The binder covered a largely helical patch of its target, a BON domain-containing protein from Burkholderiales. Histidines and a glutamate lay at one end of this surface, a tryptophan and a leucine at the other, and small residues in between, bordered by a loop and another helical segment.

Target sequence, possibly one domain of the protein: MRLALIALLLAGSPGADDDLPLNRFNDPFEAVSADIADCPEPRGPRITAAEARVQAHHRAERGTTCWLKGECSEPNAFRYDAGIAAALRGKLLGAAALHPSSLWFTVQGRVVYLEGCVERAEQASELETLARGLPNVQQALAIVRVGRGGALPYRRLK

Starting minibinder, 65 residues: QSKEEAEIIASVLISIVKERAKSMSPEEVKKWKEKIRKPGKELFGEFGDEEGFEIFLKKLDEVPN

Modelled complex:
């Protein structure tokens, strides 16, 4: 009767959910266009549990800095992100510069990340400028492949 | 590694507190440190960073009024 052997094997394993890339901080992440074929979905704000533990320290810095400097009324800059995401979606959907592209955005602590594919390099800078003009946006970065084919500059979902 | 990053980050935040304190009276610094402490546990809980909060509070107590 060797029942004690099974209990020891179960005690040391991390959960399978810990290794899954999930949107663990619930950051806004949305697709806004899908014009370009062969443009895979970005991993975006999805991270493992181990990554989330390290990211938490950096989020405390980014989230608190604006308030500690006296530049924000909210003590957590990530509280602006839902409002930024709503404004950004409306602005992007109305922008001629959005097309042709296949783009997703993420908003994290008042920073906008645009990921995906554009046809023309000028679209990247135009969309960054548009996003930076929105209320409460600290910075906007386009991390995009220009044209059709070639290496992707962003992490894929799969 | 995570603890080392938390120490560095807490030091960066404290340098910001010290810079702001330069333009304050001792009584203003005292009130501001309390304003920081008051939401602090809930705030760092929102980041998922209770370890970082404990390190930050220790350093905040060392900032002179």
């Amino acid at each position: 009767m060797r029942l004690a052997l099974i209990a020891l094997l179960l005690a040391g394993s991390p959960g399978a959910d810990d290794d899954l890339p999930l949107n663990r901080f619930n950051d806004p992440f949305e697709a806004v266009s899908a014009d370009i074929a062969d443009c895979p979905e970005p991993r975006g704000p999805r991270i493992t549990a181990a990554e989330a533990r390290v990211q938490a320290h950096h989020r405390a810095e980014r989230g608190t800095t604006c308030w500690l400097k006296g530049e924000c009324s909210e003590p957590n800059a990530f509280r602006y992100d839902a409002g930024i995401a709503a404004a950004l979606r409306g602005k992007l959907l109305g922008a001629a510069a959005l097309h042709p592209s296949s783009l997703w955005f993420t908003v994290q602590g008042r920073v906008v990340y645009l990921e995906g594919c554009v046809e023309r390099a000028e679209q990247a800078s135009e969309l960054e400028t548009l996003a930076r003009g929105l209320p409460n946006v600290q910075q906007a970065l386009a991390i995009v492949r220009v044209g059709r084919g070639g290496a992707l500059p962003y992490r894929r979902l799969k | 590694q995570s603890k080392e990053e938390a120490e560095i980050i807490a030091s960066v935040l404290i340098s910001i507190v010290k810079e702001r304190a330069k333009s304050m009276s001792p009584e203003e610094v005292k009130k501001w440190k309390e304003k920081i402490r008051k939401p602090g546990k809930e705030l760092f809980g929102e980041f998922g960073d209770e370890e970082g909060f404990e390190i930050f509070l220790k350093k905040l107590d060392e900032v002179p009024n």

The binder's first helix ran from the target's H57 to L68 and K69, while its second helix covered the target's W67, A60 and N76. All structures and outcomes here were computed, and none was measured in a laboratory.

## Design 1: I36S

With the replacement I36S, the design was predicted to bind far more weakly than the start. I36, in the binder's second helix, had rested against the target's W67 and L68. With serine there, the binder could not be placed reliably on the target. A small polar side chain probably could not cover this hydrophobic pair, and I36 was kept.

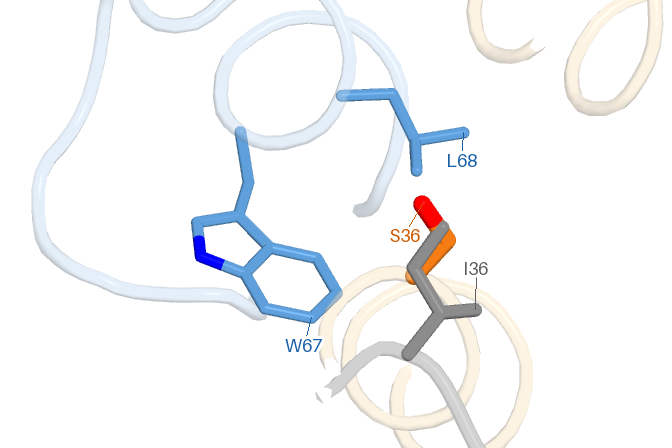
I36S laid onto the earlier design's pose, with the old side chain in gray, the new one in orange, and target residues W67 and L68 in blue. Dashes in these pictures mark polar contacts in a single prediction; only those that persist from model to model count as bonds in the text.

## Design 2: R20W

R20W, in the first helix, was expected to hurt badly and was dropped. The arginine had hydrogen-bonded to the backbone of the target's L68 and lain against K69. The variant gave no trustworthy bound structure, but a rigid, bulky indole plausibly could not follow the path of a long, flexible arginine.

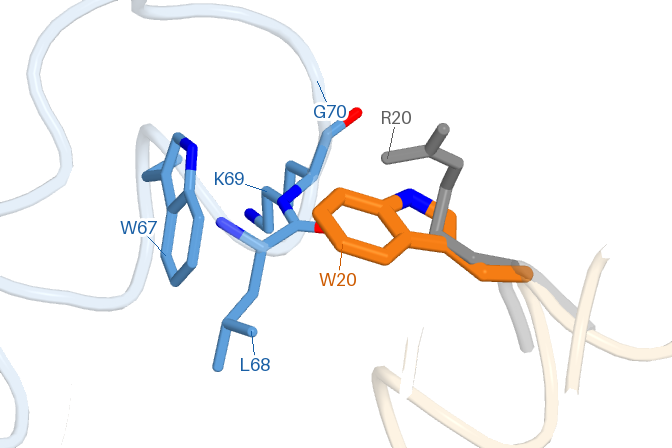
R20W laid onto the earlier design's pose, beside target residues W67, L68, K69 and G70.

## Design 3: L43Y

The second-helix replacement L43Y was predicted to be harmful. Leucine had touched P75 and N76 in the target's loop, whereas tyrosine lay against T64 and W67. The larger ring may not have fitted where leucine sat. The start remained the best design so far.

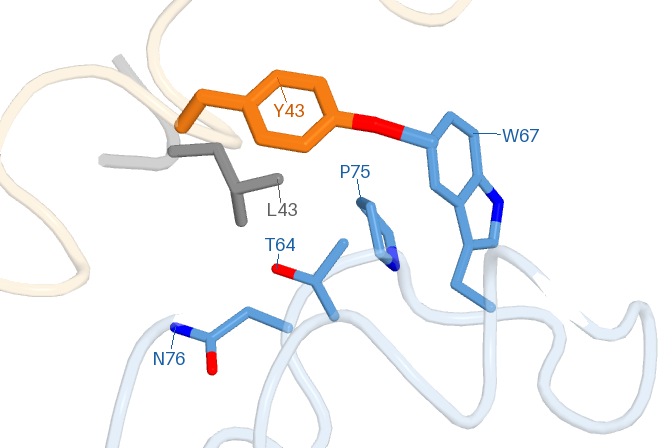
L43Y among target residues T64, W67, P75 and N76.

## Design 4: P39A

P39A was expected to help, and this became the best design so far. Both proline and alanine touched the target's W67, but the surrounding contacts shifted: among other changes, the binder's L13 reached T64 and its E42 formed a salt bridge with R79. Proline lacks the backbone amide hydrogen that helices use, so alanine may have let the second helix settle more favorably.

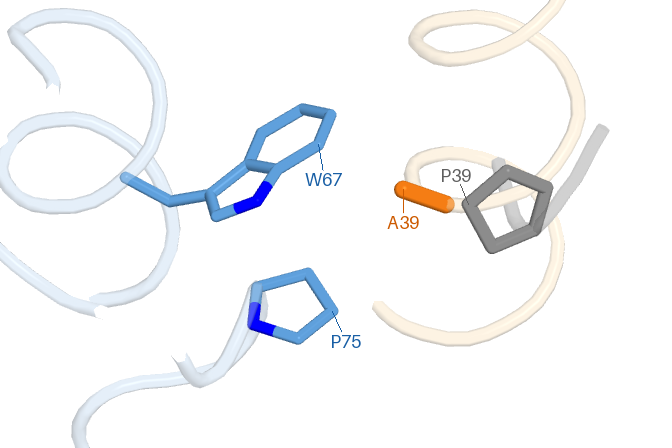
P39A beside target residues W67 and P75.

## Design 5: G40R and G52M

Together, G40R and G52M were predicted to be harmless but to bring no gain, and neither was kept. Position 40, in the second helix, had no lasting contact with the target as either residue. In the third helix, G52 had only grazed the target's H57, and methionine reached A60. The binder's L43 meanwhile lost contact with A60 and G63, so gains and losses may have cancelled.

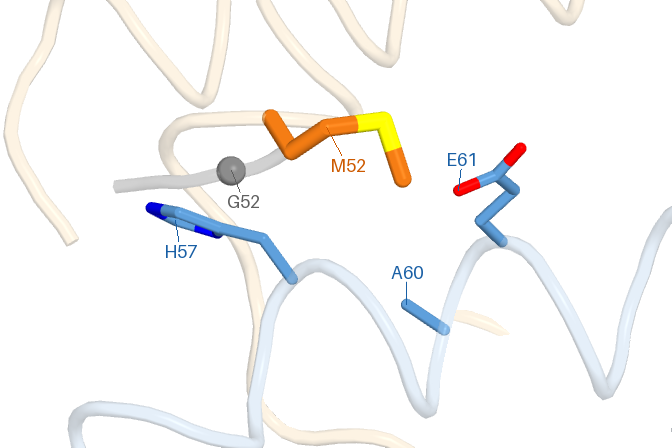
G52M near target residues H57, A60 and E61.

## Design 6: D49N

The design carrying D49N was predicted to bind more weakly and was set aside. In this binder loop, both side chains touched the target's A56 and hydrogen-bonded to H57, although the binder's A6 lost contact with H57 in the variant. The contacts explained little. Aspartate's negative charge may have made it the better partner for the histidine.

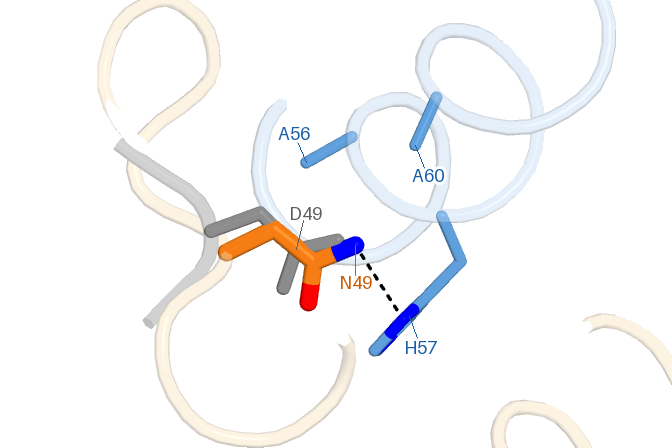
D49N with target residues A56, H57 and A60.

## Design 7: L43S

With L43S, the binder was predicted to bind more tightly, and the replacement was carried forward alongside P39A. In the best design so far, leucine had lain against the target's A60, G63, T64 and N76. Serine kept the contact with N76 and hydrogen-bonded to T64, while the binder's K35 reached W67 and its E42 reached P75. A smaller side chain probably let the second helix sit more snugly.

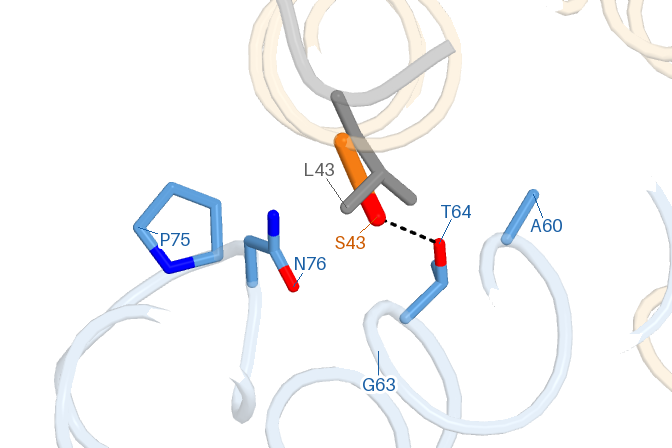
L43S among target residues A60, G63, T64, P75 and N76.

## Design 8: W32L and S43L

The pair W32L and S43L was predicted to be very harmful and was discarded. W32, in the second helix, had covered the target's W67 and L68, and the shorter leucine made no consistent contact. Leucine at 43 touched the target's W67, P75 and N76 but could not hydrogen-bond to T64. Either replacement could have contributed to the loss.

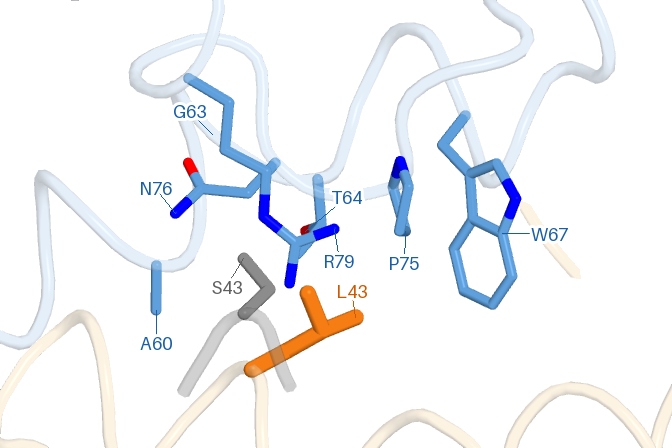
S43L with surrounding target residues, including T64, W67, P75 and N76.

## Design 9: A6Q and E46R

Combining A6Q with E46R was expected to hurt greatly, so neither went forward. Position 6, in the first helix, touched the target's H57 before and after. In the second helix, E46 had made a hydrogen bond to the target's N76 and a salt bridge with R79, and arginine traded these for contact with F78. Reversing the charge near R79 was a plausible cause, though it was not tested apart from A6Q.

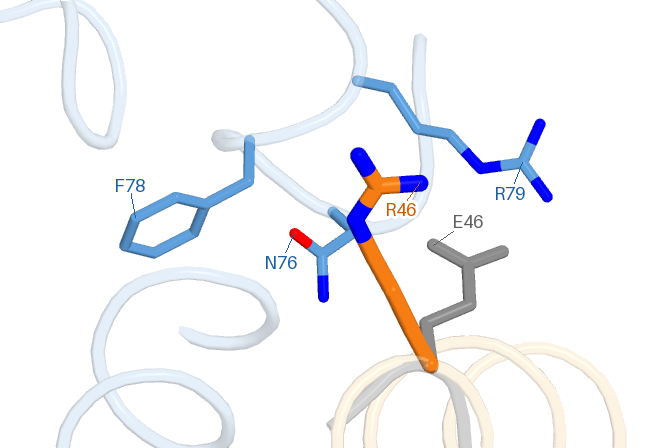
E46R beside target residues N76, F78 and R79.

## Design 10: G52L

G52L left predicted binding about the same and was not adopted. Leucine rested on the target's H57, which glycine had scarcely reached. Other contacts shifted, and the hydrogen bond from the binder's S43 to T64 disappeared. As in design 5, extra contact from the third helix came with no net benefit.

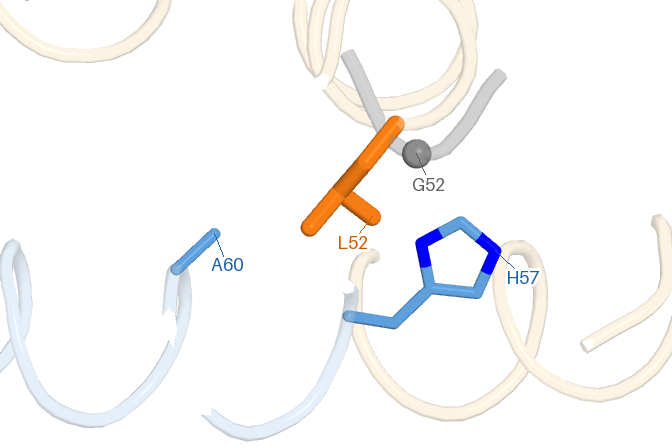
G52L near target residues H57 and A60.

## Design 11: L13K and I36T

The design with L13K and I36T was predicted to bind much more weakly and was rejected. L13, in the first helix, had touched the target's E61, T64 and L68, and I36 had covered W67 and L68. No dependable arrangement of the complex emerged. Both replacements put polar groups into the hydrophobic cluster around L68, which probably disrupted it, but their shares could not be separated.

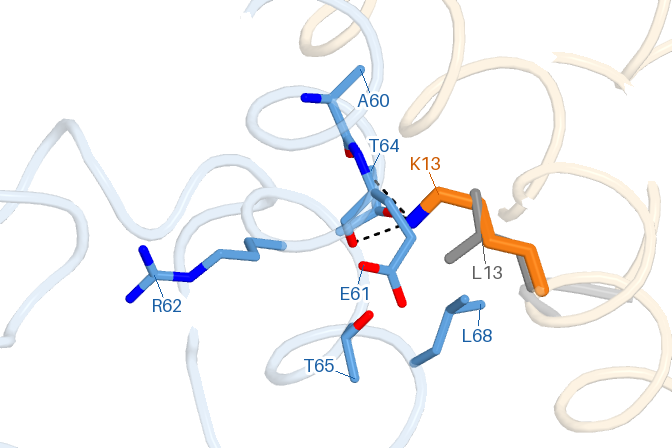
L13K with nearby target residues, including E61, T64 and L68.

## Design 12: S43Y

S43Y was predicted to be strongly harmful, and serine stayed. Tyrosine lay against the target's T64 and P75, giving up serine's hydrogen bond to T64 and its contact with N76. The binder's E42 also came away from P75. Like design 3, this suggested too little room for an aromatic ring.

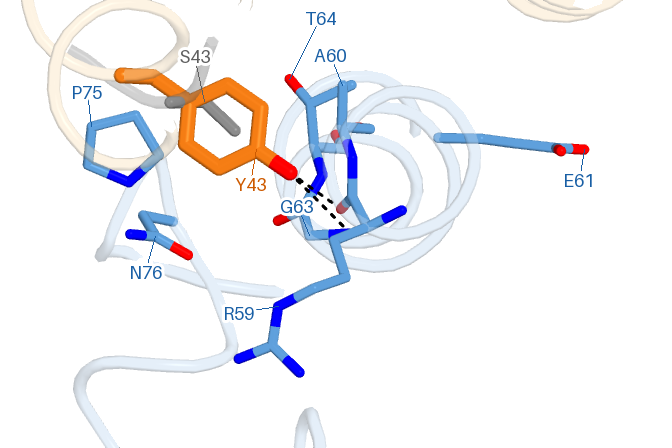
S43Y among target residues including G63, T64, P75 and N76.

## Design 13: I16L and S43L

Made together, I16L and S43L were expected to hurt severely, and both were left behind. In the first helix, I16 had touched the target's T65, L68 and K69, and the differently branched leucine no longer reached K69. Leucine at 43 spread over the target's A60, G63, T64 and N76 without serine's hydrogen bond. A poorer fit at either site could have explained the result.

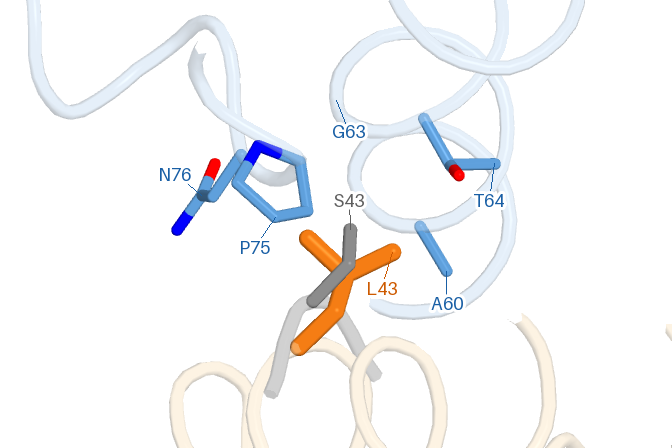
S43L with target residues A60, G63, T64, P75 and N76.

## Design 14: I9V and V12N

With I9V and V12N in its first helix, the binder was predicted to bind more tightly and became the best design so far. Valine at 9 kept isoleucine's contacts with the target's H57, H58 and E61. Asparagine at 12 still touched E61 and added a hydrogen bond to it. An amide suits a carboxylate better than a hydrocarbon does, which may explain the gain, but neither replacement was tried alone.

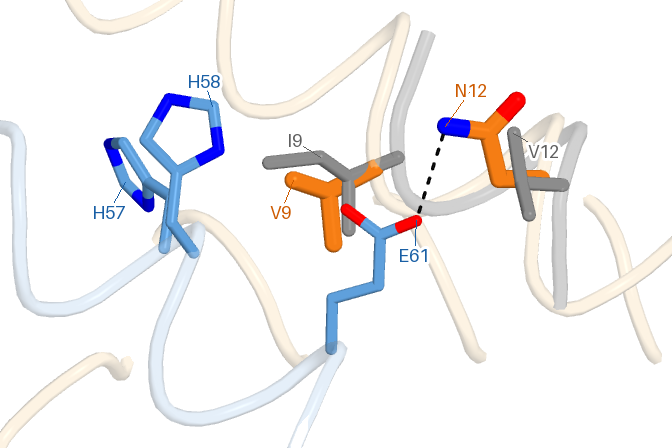
I9V and V12N beside target residues H57, H58 and E61.

## Design 15: R20N and S43Y

R20N with S43Y was predicted to be highly harmful, and the pair was dropped. Arginine had hydrogen-bonded to the target's backbone at L68 and K69, whereas asparagine reached only L68. Tyrosine at 43 retained a hydrogen bond to the target's T64 this time and touched P75 and N76. S43Y alone had been very costly in design 12, so the effect of R20N remained uncertain.

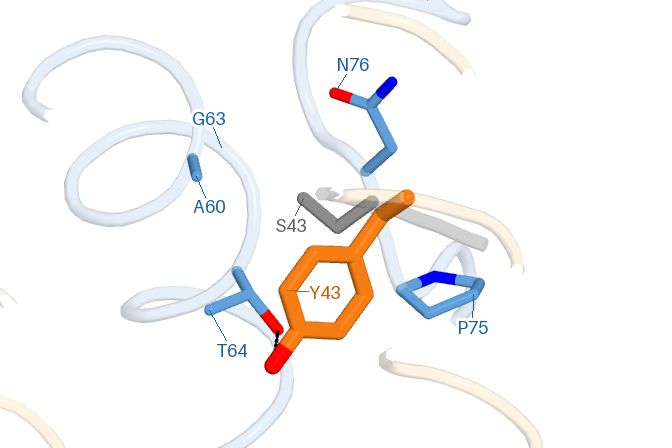
S43Y with target residues A60, G63, T64, P75 and N76.

## Design 16: S43L

On its own, S43L was expected to hurt, so it was not kept. Leucine touched the target's A60, G63, T64 and N76 but lost the hydrogen bond to T64. The binder's K35 and E42 also lost W67 and P75, reversing the gains of design 7. The penalty was milder than in designs 8 and 13, suggesting that W32L and I16L had carried costs of their own, although those designs lacked I9V and V12N.

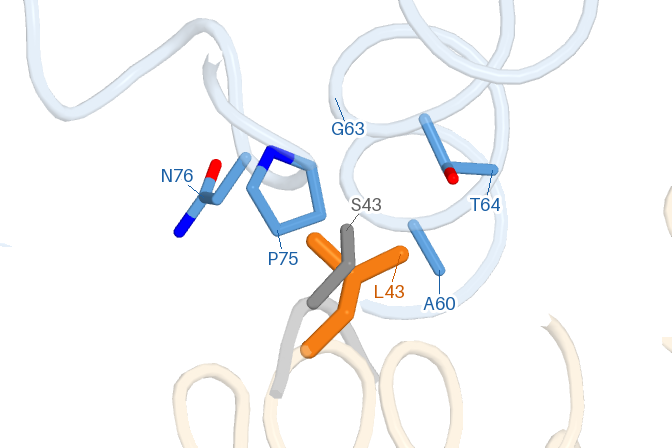
S43L amid target residues A60, G63, T64, P75 and N76.

## Design 17: S43Q

The S43Q design was predicted to bind far more weakly and was set aside. Glutamine hydrogen-bonded to the target's T64, as serine had, and also to the backbone of P75. It lost contact with N76, however, and the binder's E42 left P75. Hydrogen bonding evidently was not enough, and small size best explained why serine outperformed leucine, tyrosine and glutamine.

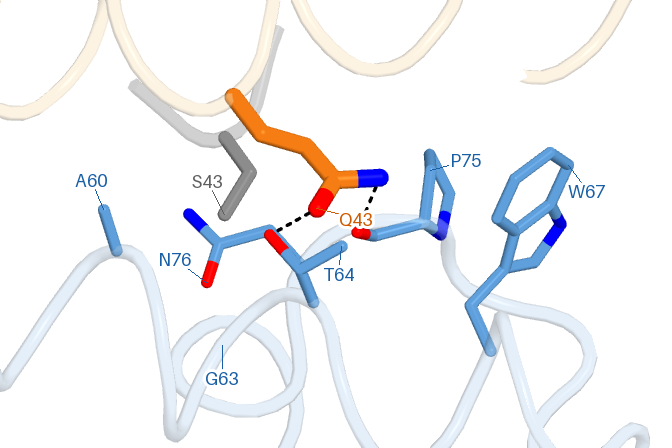
S43Q near target residues including T64, W67, P75 and N76.

## Design 18: R20D

R20D was predicted to be harmful, and arginine was retained. Aspartate only brushed the target's L68, losing arginine's hydrogen bonds to the backbone of L68 and K69. The binder's L13 also lost L68, and its I16 lost K69. A short carboxylate cannot donate hydrogen bonds to backbone carbonyls, so this end of the first helix was probably less well anchored.

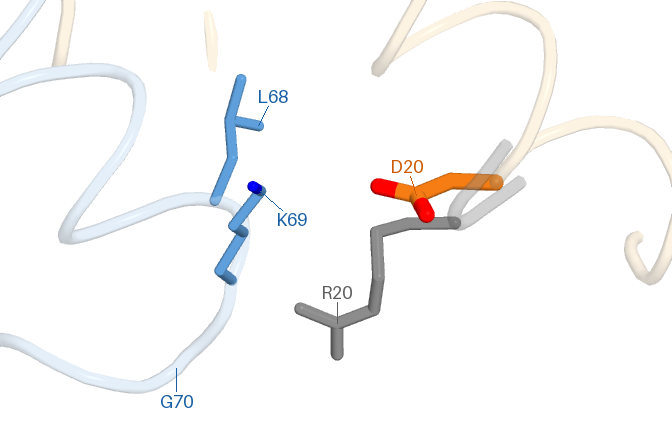
R20D beside target residues L68, K69 and G70.

## The best design overall

Design 14 was the best overall. It carried I9V, V12N, P39A and L43S, had a confidently modelled interface, and was predicted to bind far more tightly than the start.

Final sequence: QSKEEAEIVASNLISIVKERAKSMSPEEVKKWKEKIRKAGKESFGEFGDEEGFEIFLKKLDEVPN

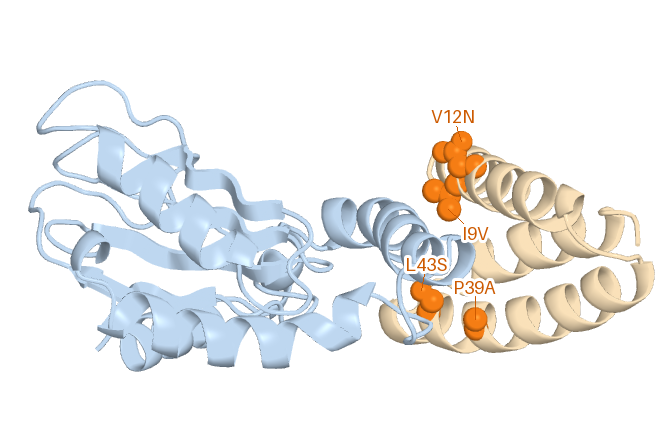
The whole final complex, with the target in pale blue, the binder in pale orange, and the side chains that differ from the start as orange spheres.

## What this target wanted from a binder

The predictions favored a hydrophobic cover over the target's W67 and L68, supplied by the binder's L13, I16, V17, W32 and I36. The evidence was most direct for I36, since L13, I16 and W32 were changed only in pairs and V17 was never varied. At the edge of this cluster, arginine at 20 reached the target's backbone and was preferred to tryptophan or aspartate.

In the middle of the interface, the predictions favored small side chains on the second helix: alanine over proline at 39, and serine at 43, facing the target's T64 and N76. Every larger residue tried at 43 did worse than serine, even when it formed hydrogen bonds.

Around the rim, the favored design matched polar groups, with the binder's D49 against H57, N12 against E61, and E42 and E46 against R79. Of these, only D49 was tested alone, and it was preferred to its neutral amide. Added bulk at binder position 52 brought no predicted gain. The changes to avoid, on these predictions, were polar residues in the hydrophobic cluster, bulk at 43, and loss of the negative charge at 49 and probably at 46.